# Designing a minibinder for a bacterial PIN domain-containing protein

Target sequence: MAWAIDTCVLIDVLDDDPDHGRNSAALLSRKLKAGLVICPVTYIELAPAFNGSAALEEEFLAGLGVDWRQPWTWQDTAAAHRAWEAHIARCRARRALKRPIADVLIGAFARRFDGLVTRNASDFRQIFPSLPMTEPGRS

Starting binder: QESEVEKIRRALKFLSLLREEAIKEAKDDKESGGSSDDDDDDASIIARYDRAIERMEERLPAARQ

Modelled complex:
């Protein structure tokens, strides 16, 4: 079907990180045949990388073969709502720092697809234990 | 604040890396005896990156920046 891409994977390449950029490119190229999508939250988070130019951002995403038009659904909201409460409760019990809510939204969205491409698979796995995940450079 | 030219150049670098990896994947598929559908997919992926690079290069203010 398709793999959702976490914002950090795209930002690492755009910020010219030589180690992460090549690993991300290799992984995304392999996943392109299966299909690539992003959450609407990721589309929004990319705006500063393109100085708010939707045209430039969309041209970049189209060039990567990424579908940015998949809708956010109420099913995604319900899944994120459950995951956020569980995550916050876990963080309070362990006195741990919470993840940004954007991660919860991205992970909830990714559940409707084949999985999530992220550099932070361990953090996402704590929130979504059953979500298939792939990290750049760790096939 | 990073300029638009710098952002375009980063996007071009990313697209070039993707193209490079797609070429490697096409070689691996060929050596593994992939189907004709795989060969067509590989060629269309590489062509996608070629078109994307060209379009992104057209956004640069000077053609030889």
């Amino acid at each position: 079907m398709a793999w959702a891409i976490d914002t950090c994977v795209l930002i690492d390449v755009l910020d010219d990180d030589p180690d992460h950029g090549r690993n991300s490119a290799a992984l995304l190229s392999r996943k392109l045949k299966a299909g690539l999508v992003i959450c609407p939250v990721t589309y929004i988070e990319l705006a500063p990388a393109f100085n708010g130019s939707a045209a430039l951002e969309e041209e970049f995403l189209a060039g990567l073969g990424v579908d940015w038009r998949q809708p956010w659904t109420w099913q995604d909201t319900a899944a994120a709502h459950r995951a956020w409460e569980a995550h916050i409760a876990r963080c309070r019990a362990r006195r741990a720092l919470k993840r940004p809510i954007a991660d919860v939204l991205i992970g909830a969205f990714a559940r409707r697809f084949d999985g999530l491409v992220t550099r932070n698979a361990s953090d996402f796995r704590q929130i979504f234990p059953s979500l298939p995940m792939t990290e750049p450079g760790r096939s | 604040q990073e300029s638009e030219v710098e952002k375009i150049r980063r996007a071009l670098k990313f697209l070039s890396l993707l193209r490079e990896e797609a070429i490697k994947e096409a070689k691996d598929d060929k050596e593994s005896g992939g189907s004709s559908d795989d060969d067509d997919d590989d060629a269309s992926i590489i062509a996608r990156y070629d078109r994307a690079i060209e379009r992104m290069e057209e956004r640069l203010p000077a053609a030889r920046q």

All structures and outcomes here are computed rather than measured, with each effect judged by comparing the predicted interfaces of two designs.

## The target helix around Arg22 and Ser29

What do E25L and D38S do to the starting binder, our first reference? Glu25, in the binder's first helix, only grazes target Arg30, while Asp38, in its second, has no lasting contact.

Result: Predicted affinity increases, and this variant becomes the reference on which further replacements are made. Leu25 rests against target Ser29 and Arg30, although binder Arg10 stops packing against target Asp15. Leucine may suit the nonpolar stem of Arg30, but its effect cannot be separated from that of Ser38, which still makes no steady contact.

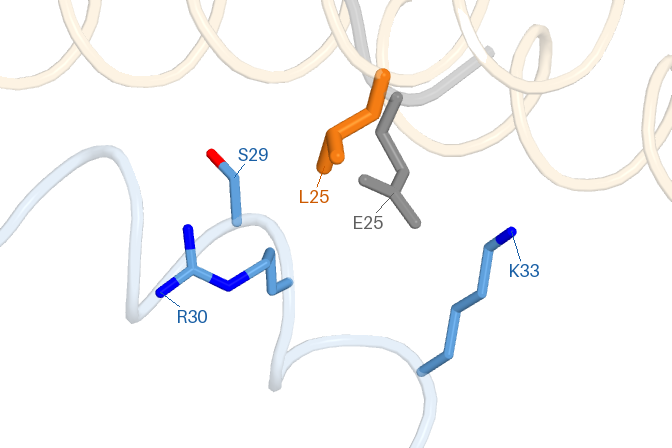
E25L beside target Ser29, Arg30 and Lys33, with the old side chain gray, the new one orange and target residues blue. These views use one predicted model apiece and draw its polar contacts as dashes; the text counts only contacts that most of the models share.

How does the binder respond to F14H, L15N and R48Q? In the first helix, Phe14 nestles among target Val13, Ala25, Leu28, Phe60 and Leu64, and Leu15 meets target Gly63. In the second, Arg48 touches target Gly65 and hydrogen-bonds to the backbone of Ala62.

Result: Computed binding goes down sharply, so the reference stands. The binder can no longer be placed reliably. A likely cause is putting polar side chains against a greasy surface, though losing Arg48 may also matter.

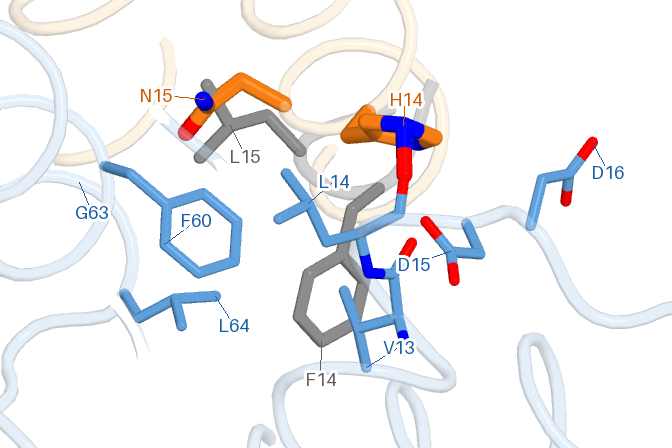
F14H and L15N near target Val13, Phe60, Gly63 and Leu64.

What about L17V alone? Leu17, in the binder's first helix, lies against target Arg22.

Result: This variant is predicted to bind worse and is set aside. Val17 touches both Arg22 and Ala25 on the target, so local contacts do not explain the decline. Valine's lower preference for helices could contribute, as could the loss of a distant salt bridge between binder Arg55 and target Glu59.

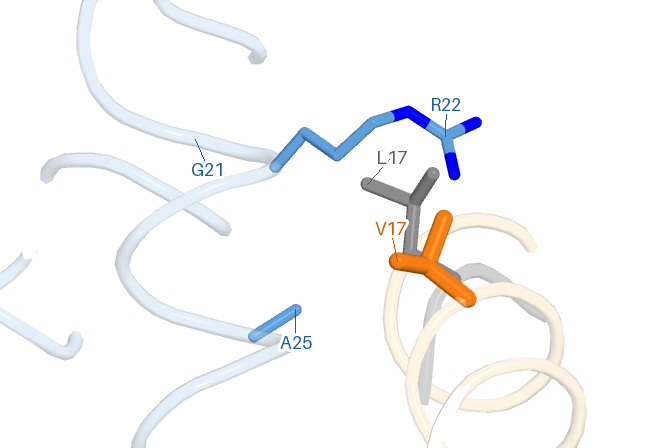
L17V with target Gly21, Arg22 and Ala25.

## The surface from Ala49 to Gly65

What follows from E2D and R55S? Near the binder's N-terminus, Glu2 shares a backbone hydrogen bond with target Asn51. Arg55, in the second helix, forms that salt bridge with target Glu59.

Result: Predicted affinity is essentially unchanged, and neither replacement is kept. Asp2 has no stable contact, while Ser55 hydrogen-bonds to target Glu59 and binder Phe14 picks up target Leu10 and Leu14. These gains may offset the losses, or the original contacts may count for little.

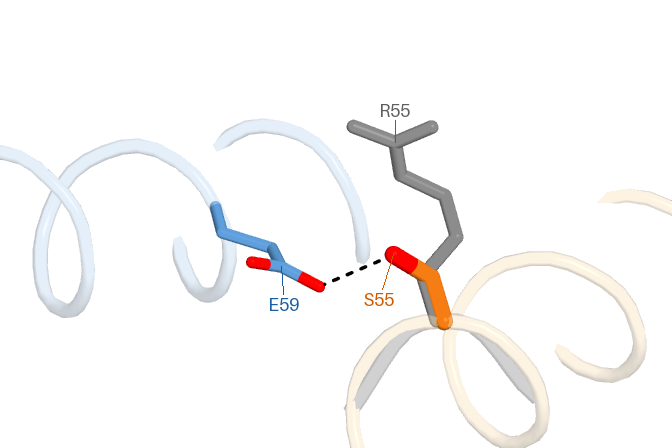
R55S opposite target Glu59.

How does M56Y fare? Met56 reaches from the binder's second helix to target Leu56, Glu59 and Phe60.

Result: The replacement is predicted to impair binding and is dropped. No dependable bound structure emerges. Flexible methionine probably fits this spot in a way that tyrosine's rigid, hydroxyl-tipped ring cannot.

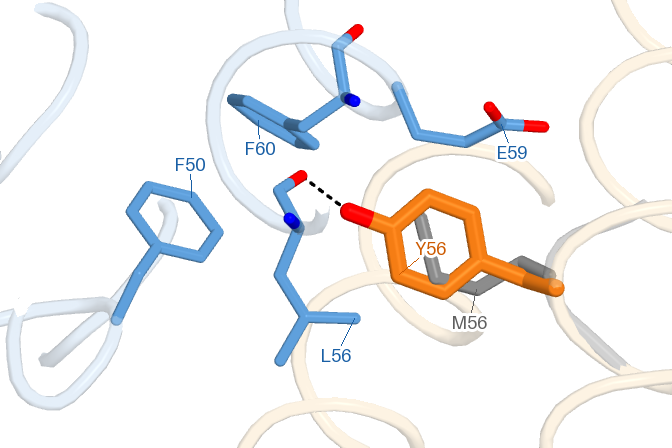
M56Y among target Phe50, Leu56, Glu59 and Phe60.

What if L15S, L17V and E20R are combined in the first helix? Binder Leu15 covers target Gly63, Leu17 leans on target Arg22, and Glu20 forms a salt bridge with that arginine.

Result: Predicted affinity decreases steeply, and the reference is retained. The binding geometry is uncertain. The drop exceeds that of L17V alone, suggesting an added cost from serine's lost hydrophobic surface, repulsion between the arginines, or both.

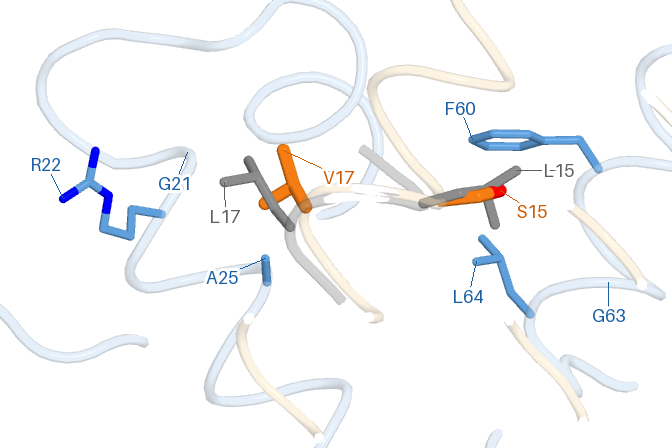
L17V and L15S with target Arg22, Ala25, Gly63 and Leu64.

Where do K7T, R48M and R55F lead? Lys7, in the binder's first helix, touches target Ala49, Phe50 and Asn51 and hydrogen-bonds to the Ala49 backbone. Binder Arg48 bonds to the backbone of target Ala62, and Arg55 pairs with target Glu59.

Result: The variant is predicted to bind much worse and is discarded. Its contacts cannot be read with confidence. Methionine and phenylalanine cannot reproduce the arginines' polar interactions, and threonine lacks lysine's reach, so several losses may add up.

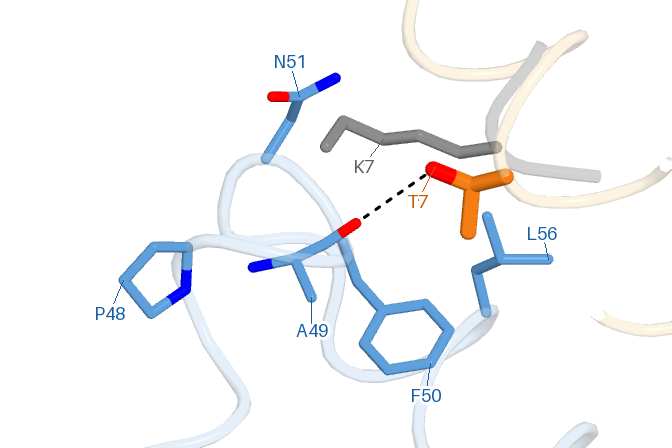
K7T beside target Ala49, Phe50 and Asn51.

## Around the charges at Arg22, Glu59 and Asp16

What is the effect of E21Q with K24R? Glu21, in the binder's first helix, forms a salt bridge with target Arg22 and touches Ala25 and Ala26. Binder Lys24 holds a positive charge near the same arginine.

Result: Computed binding goes down by a wide margin, and both replacements are rejected. The model finds no convincing arrangement. Removing a negative charge while keeping a positive one plausibly makes this stretch less welcoming to target Arg22.

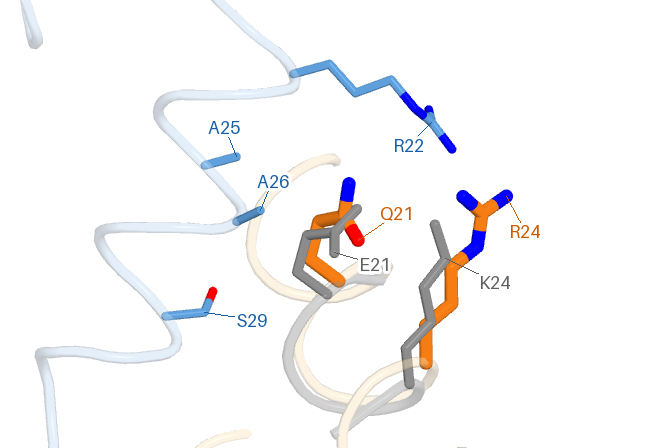
E21Q and K24R facing target Arg22, Ala25, Ala26 and Ser29.

How do L17G, L25F and R59S play out? Binder Leu17 contacts target Arg22, and Leu25 contacts target Ser29 and Arg30. Arg59, in the second helix, forms a salt bridge with target Glu59.

Result: Together they are predicted to diminish binding greatly, so none is carried forward. The complex is too uncertain to inspect. Glycine may loosen the helix, phenylalanine may crowd its site, and serine gives up a charge pair.

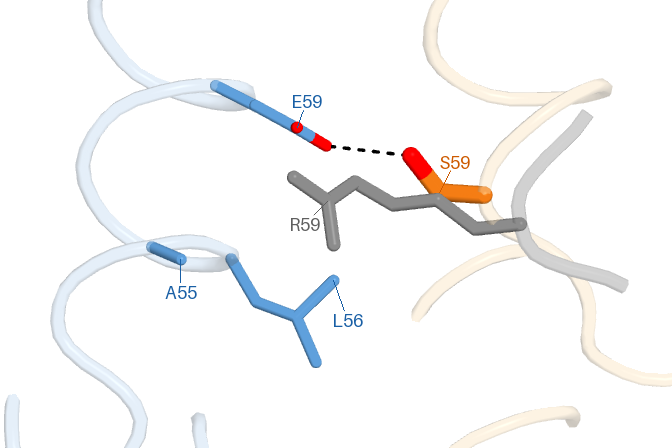
R59S near target Ala55, Leu56 and Glu59.

What happens with E2S, A52H and M56L? Binder Glu2 has its backbone hydrogen bond with target Asn51. In the second helix, Ala52 sits against target Gly63, and Met56 against target Leu56, Glu59 and Phe60.

Result: A large decrease in predicted affinity leaves the reference in place. With no trustworthy placement, the cause is open. Histidine may be too big where alanine meets glycine, and branched leucine may fit less well than methionine.

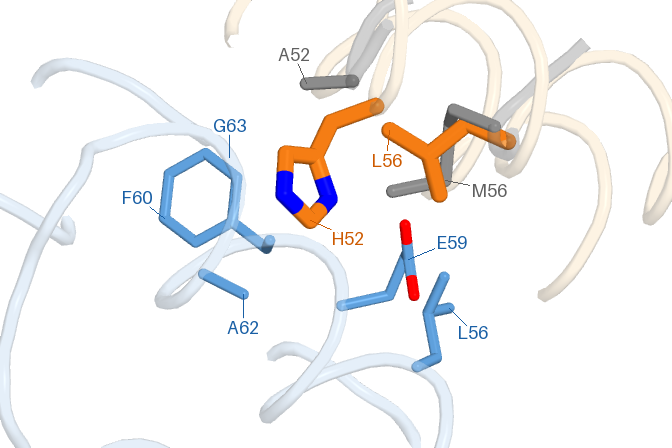
M56L and A52H with target Leu56, Glu59, Phe60 and Gly63.

And S3H, K13Y and D42E? In the binder's first helix, Ser3 brushes target Asn51 and Lys13 forms a salt bridge with target Asp16. In the second, Asp42 pairs with target Lys33.

Result: Computed binding goes down, and the variant is not adopted. Its position on the target is unresolved. Tyrosine removes a charge, and the longer glutamate could shift the other salt bridge, but neither effect is isolated.

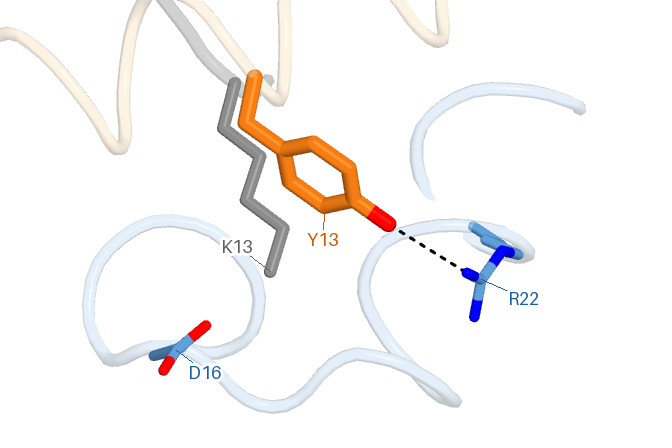
K13Y alongside target Asp16 and Arg22.

## Asn51 and the neighboring hydrophobic patch

What does the charge reversal K7D do? Binder Lys7 lies along target Ala49, Phe50 and Asn51, donating a hydrogen bond to the Ala49 backbone.

Result: The replacement is predicted to boost binding greatly and enters the reference. Asp7 keeps contact with target Phe50 and hydrogen-bonds to Asn51, while binder Arg10 takes over the bond to Ala49. Binder Phe14 gains target Leu10 and Leu14 and releases Ala25. The short, acidic side chain may both suit Asn51 and let Arg10 settle where lysine previously competed with it.

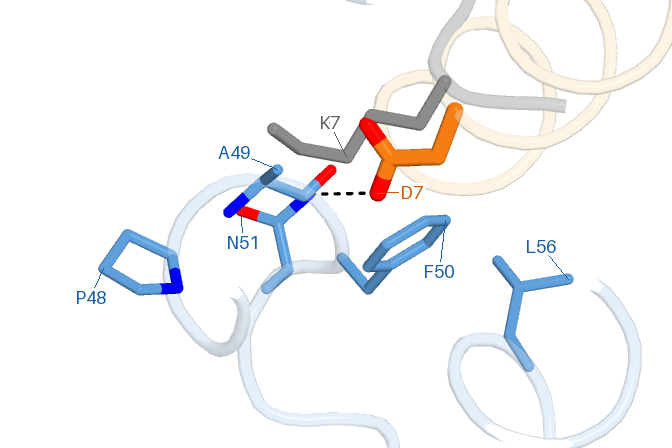
K7D next to target Ala49, Phe50 and Asn51.

How does this reference take A11Q, L15I and D41K? In the first helix, Ala11 faces target Phe60, and Leu15 covers target Gly63 and Leu64. Asp41, in the second, touches target Lys33.

Result: Predicted affinity decreases substantially, and the replacements are abandoned. Gln11 still meets Phe60, but Ile15 retains only Leu64 and Lys41 hardly reaches Lys33. Binder Asp7 and Ile8 lose their packing against target Phe50 and Leu56, respectively, and Arg10 loses a salt bridge with target Asp15. Glutamine's bulk may nudge the helix away, while Lys41 may repel Lys33.

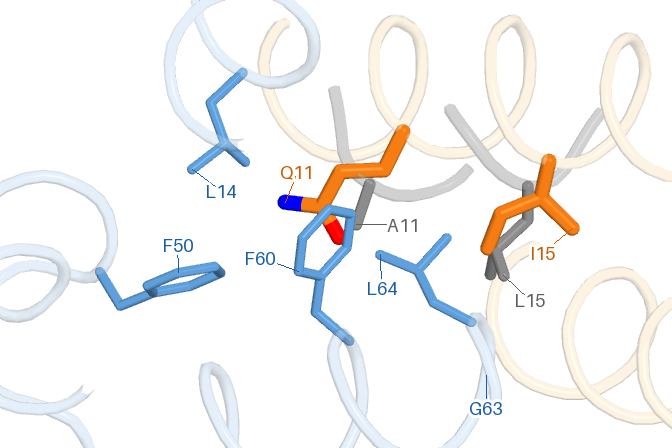
A11Q and L15I near target Phe50, Phe60, Gly63 and Leu64.

What comes of L15F by itself? The binder's leucine here spans target Gly63 and Leu64.

Result: Computed binding stays about level, so leucine remains. Phe15 additionally reaches target Phe60, but binder Ala11 loses that same partner, and Leu18 loses target Leu28 and Ser29. The ring seems to redistribute packing without a net gain.

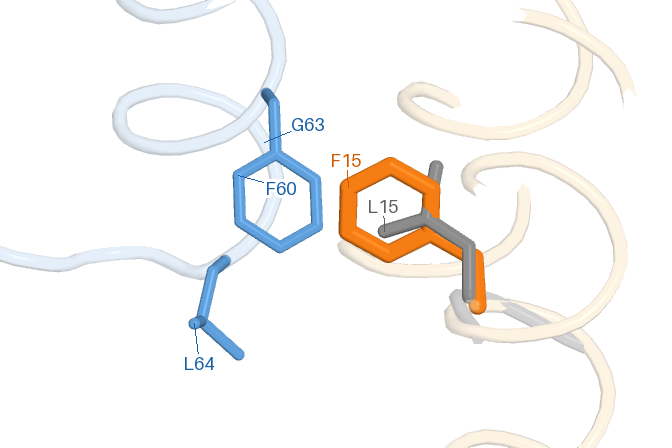
L15F against target Phe60, Gly63 and Leu64.

## The edges at Asp15, Asp16 and Leu32

What changes with R10V, Y49F and R59K? Binder Arg10 touches target Leu14, pairs with Asp15 and bonds to the Ala49 backbone. In the second helix, Tyr49 meets target Leu32, while Arg59 touches target Leu56 and pairs with Glu59.

Result: This combination is predicted to impair binding severely and goes no further. No reliable complex is obtained. Valine cannot make Arg10's polar contacts, which makes it the leading suspect, although the two conservative replacements may contribute.

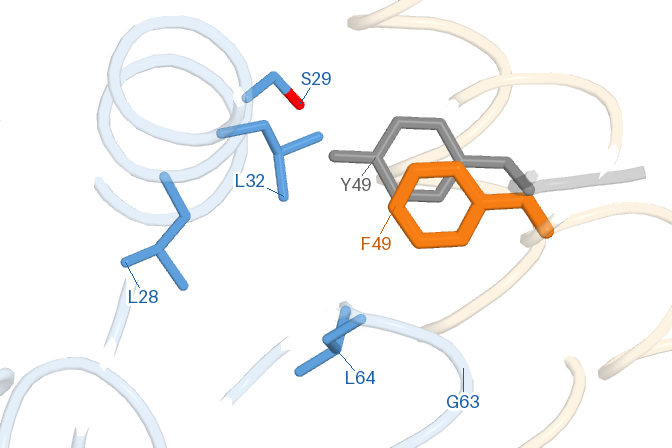
Y49F with target Leu28, Leu32 and Leu64.

How do K13R, A22T and I45N affect the interface? In the current reference, first-helix Lys13 has no persistent partner and Ala22 skims target Ser29. Second-helix Ile45 rests on target Leu32 and Lys33.

Result: The variant is predicted to bind better and becomes the reference. Arg13 forms a salt bridge with target Asp16 and a hydrogen bond to the Val13 backbone. Thr22 still only skims Ser29, and Asn45 keeps Leu32. Binder Arg48 shifts its hydrogen bonding from the backbone of target Ala62 to that of Gly63 and Leu64. Arg13's ability to engage several acceptors may explain the gain, but the replacements are only tested together.

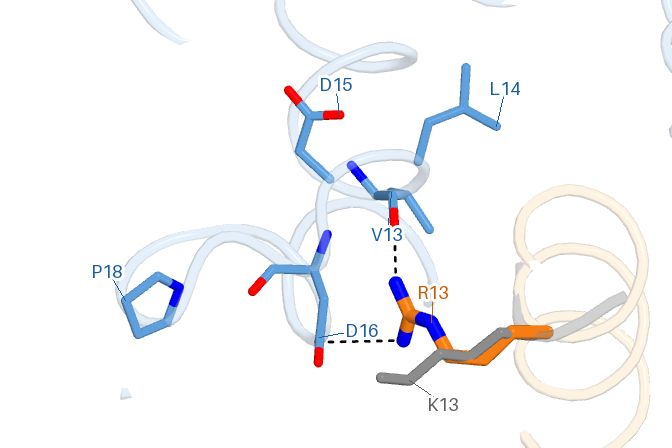
K13R beside target Val13, Asp15 and Asp16.

## What this target wants from a binder

This last variant is the best overall. It carries K7D, K13R, A22T, E25L, D38S and I45N, has a confidently modelled interface, and is predicted to bind far better than the starting design.

Final binder: QESEVEDIRRALRFLSLLREETIKLAKDDKESGGSSDSDDDDASNIARYDRAIERMEERLPAARQ

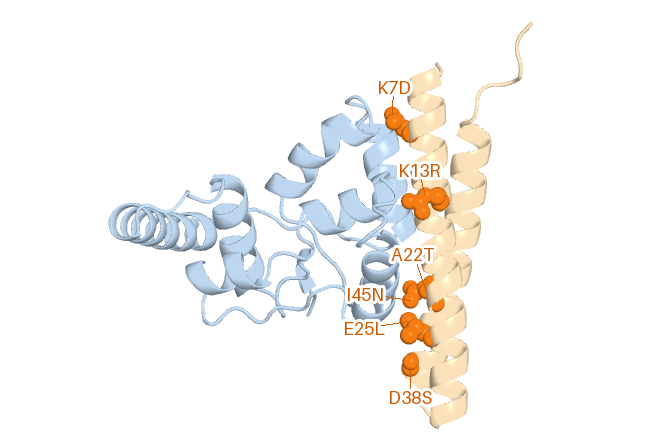
The final complex, with the target pale blue, the binder pale orange and side chains that differ from the start as orange spheres.

The predictions favor a hydrophobic center on the binder: Phe14, Leu18, leucine or phenylalanine at 15, and flexible Met56, gathered around target Phe60 and Leu64. Leucine is preferred to valine at 17 and appears suitable at 25.

Around that center, they favor well-matched polar groups. Binder Asp7, beside target Asn51, has the clearest support. Evidence from combined replacements also points to Arg10 and Arg48 for bonding to the target backbone, Arg13 for target Asp16, and acidic residues near target Arg22 and Lys33.

The predictions argue against tyrosine at binder position 56. More tentatively, since these changes come in groups, they discourage polar residues at 14 and 15, larger side chains in place of Ala11 and Ala52, and added positive charge facing target Arg22 or Lys33.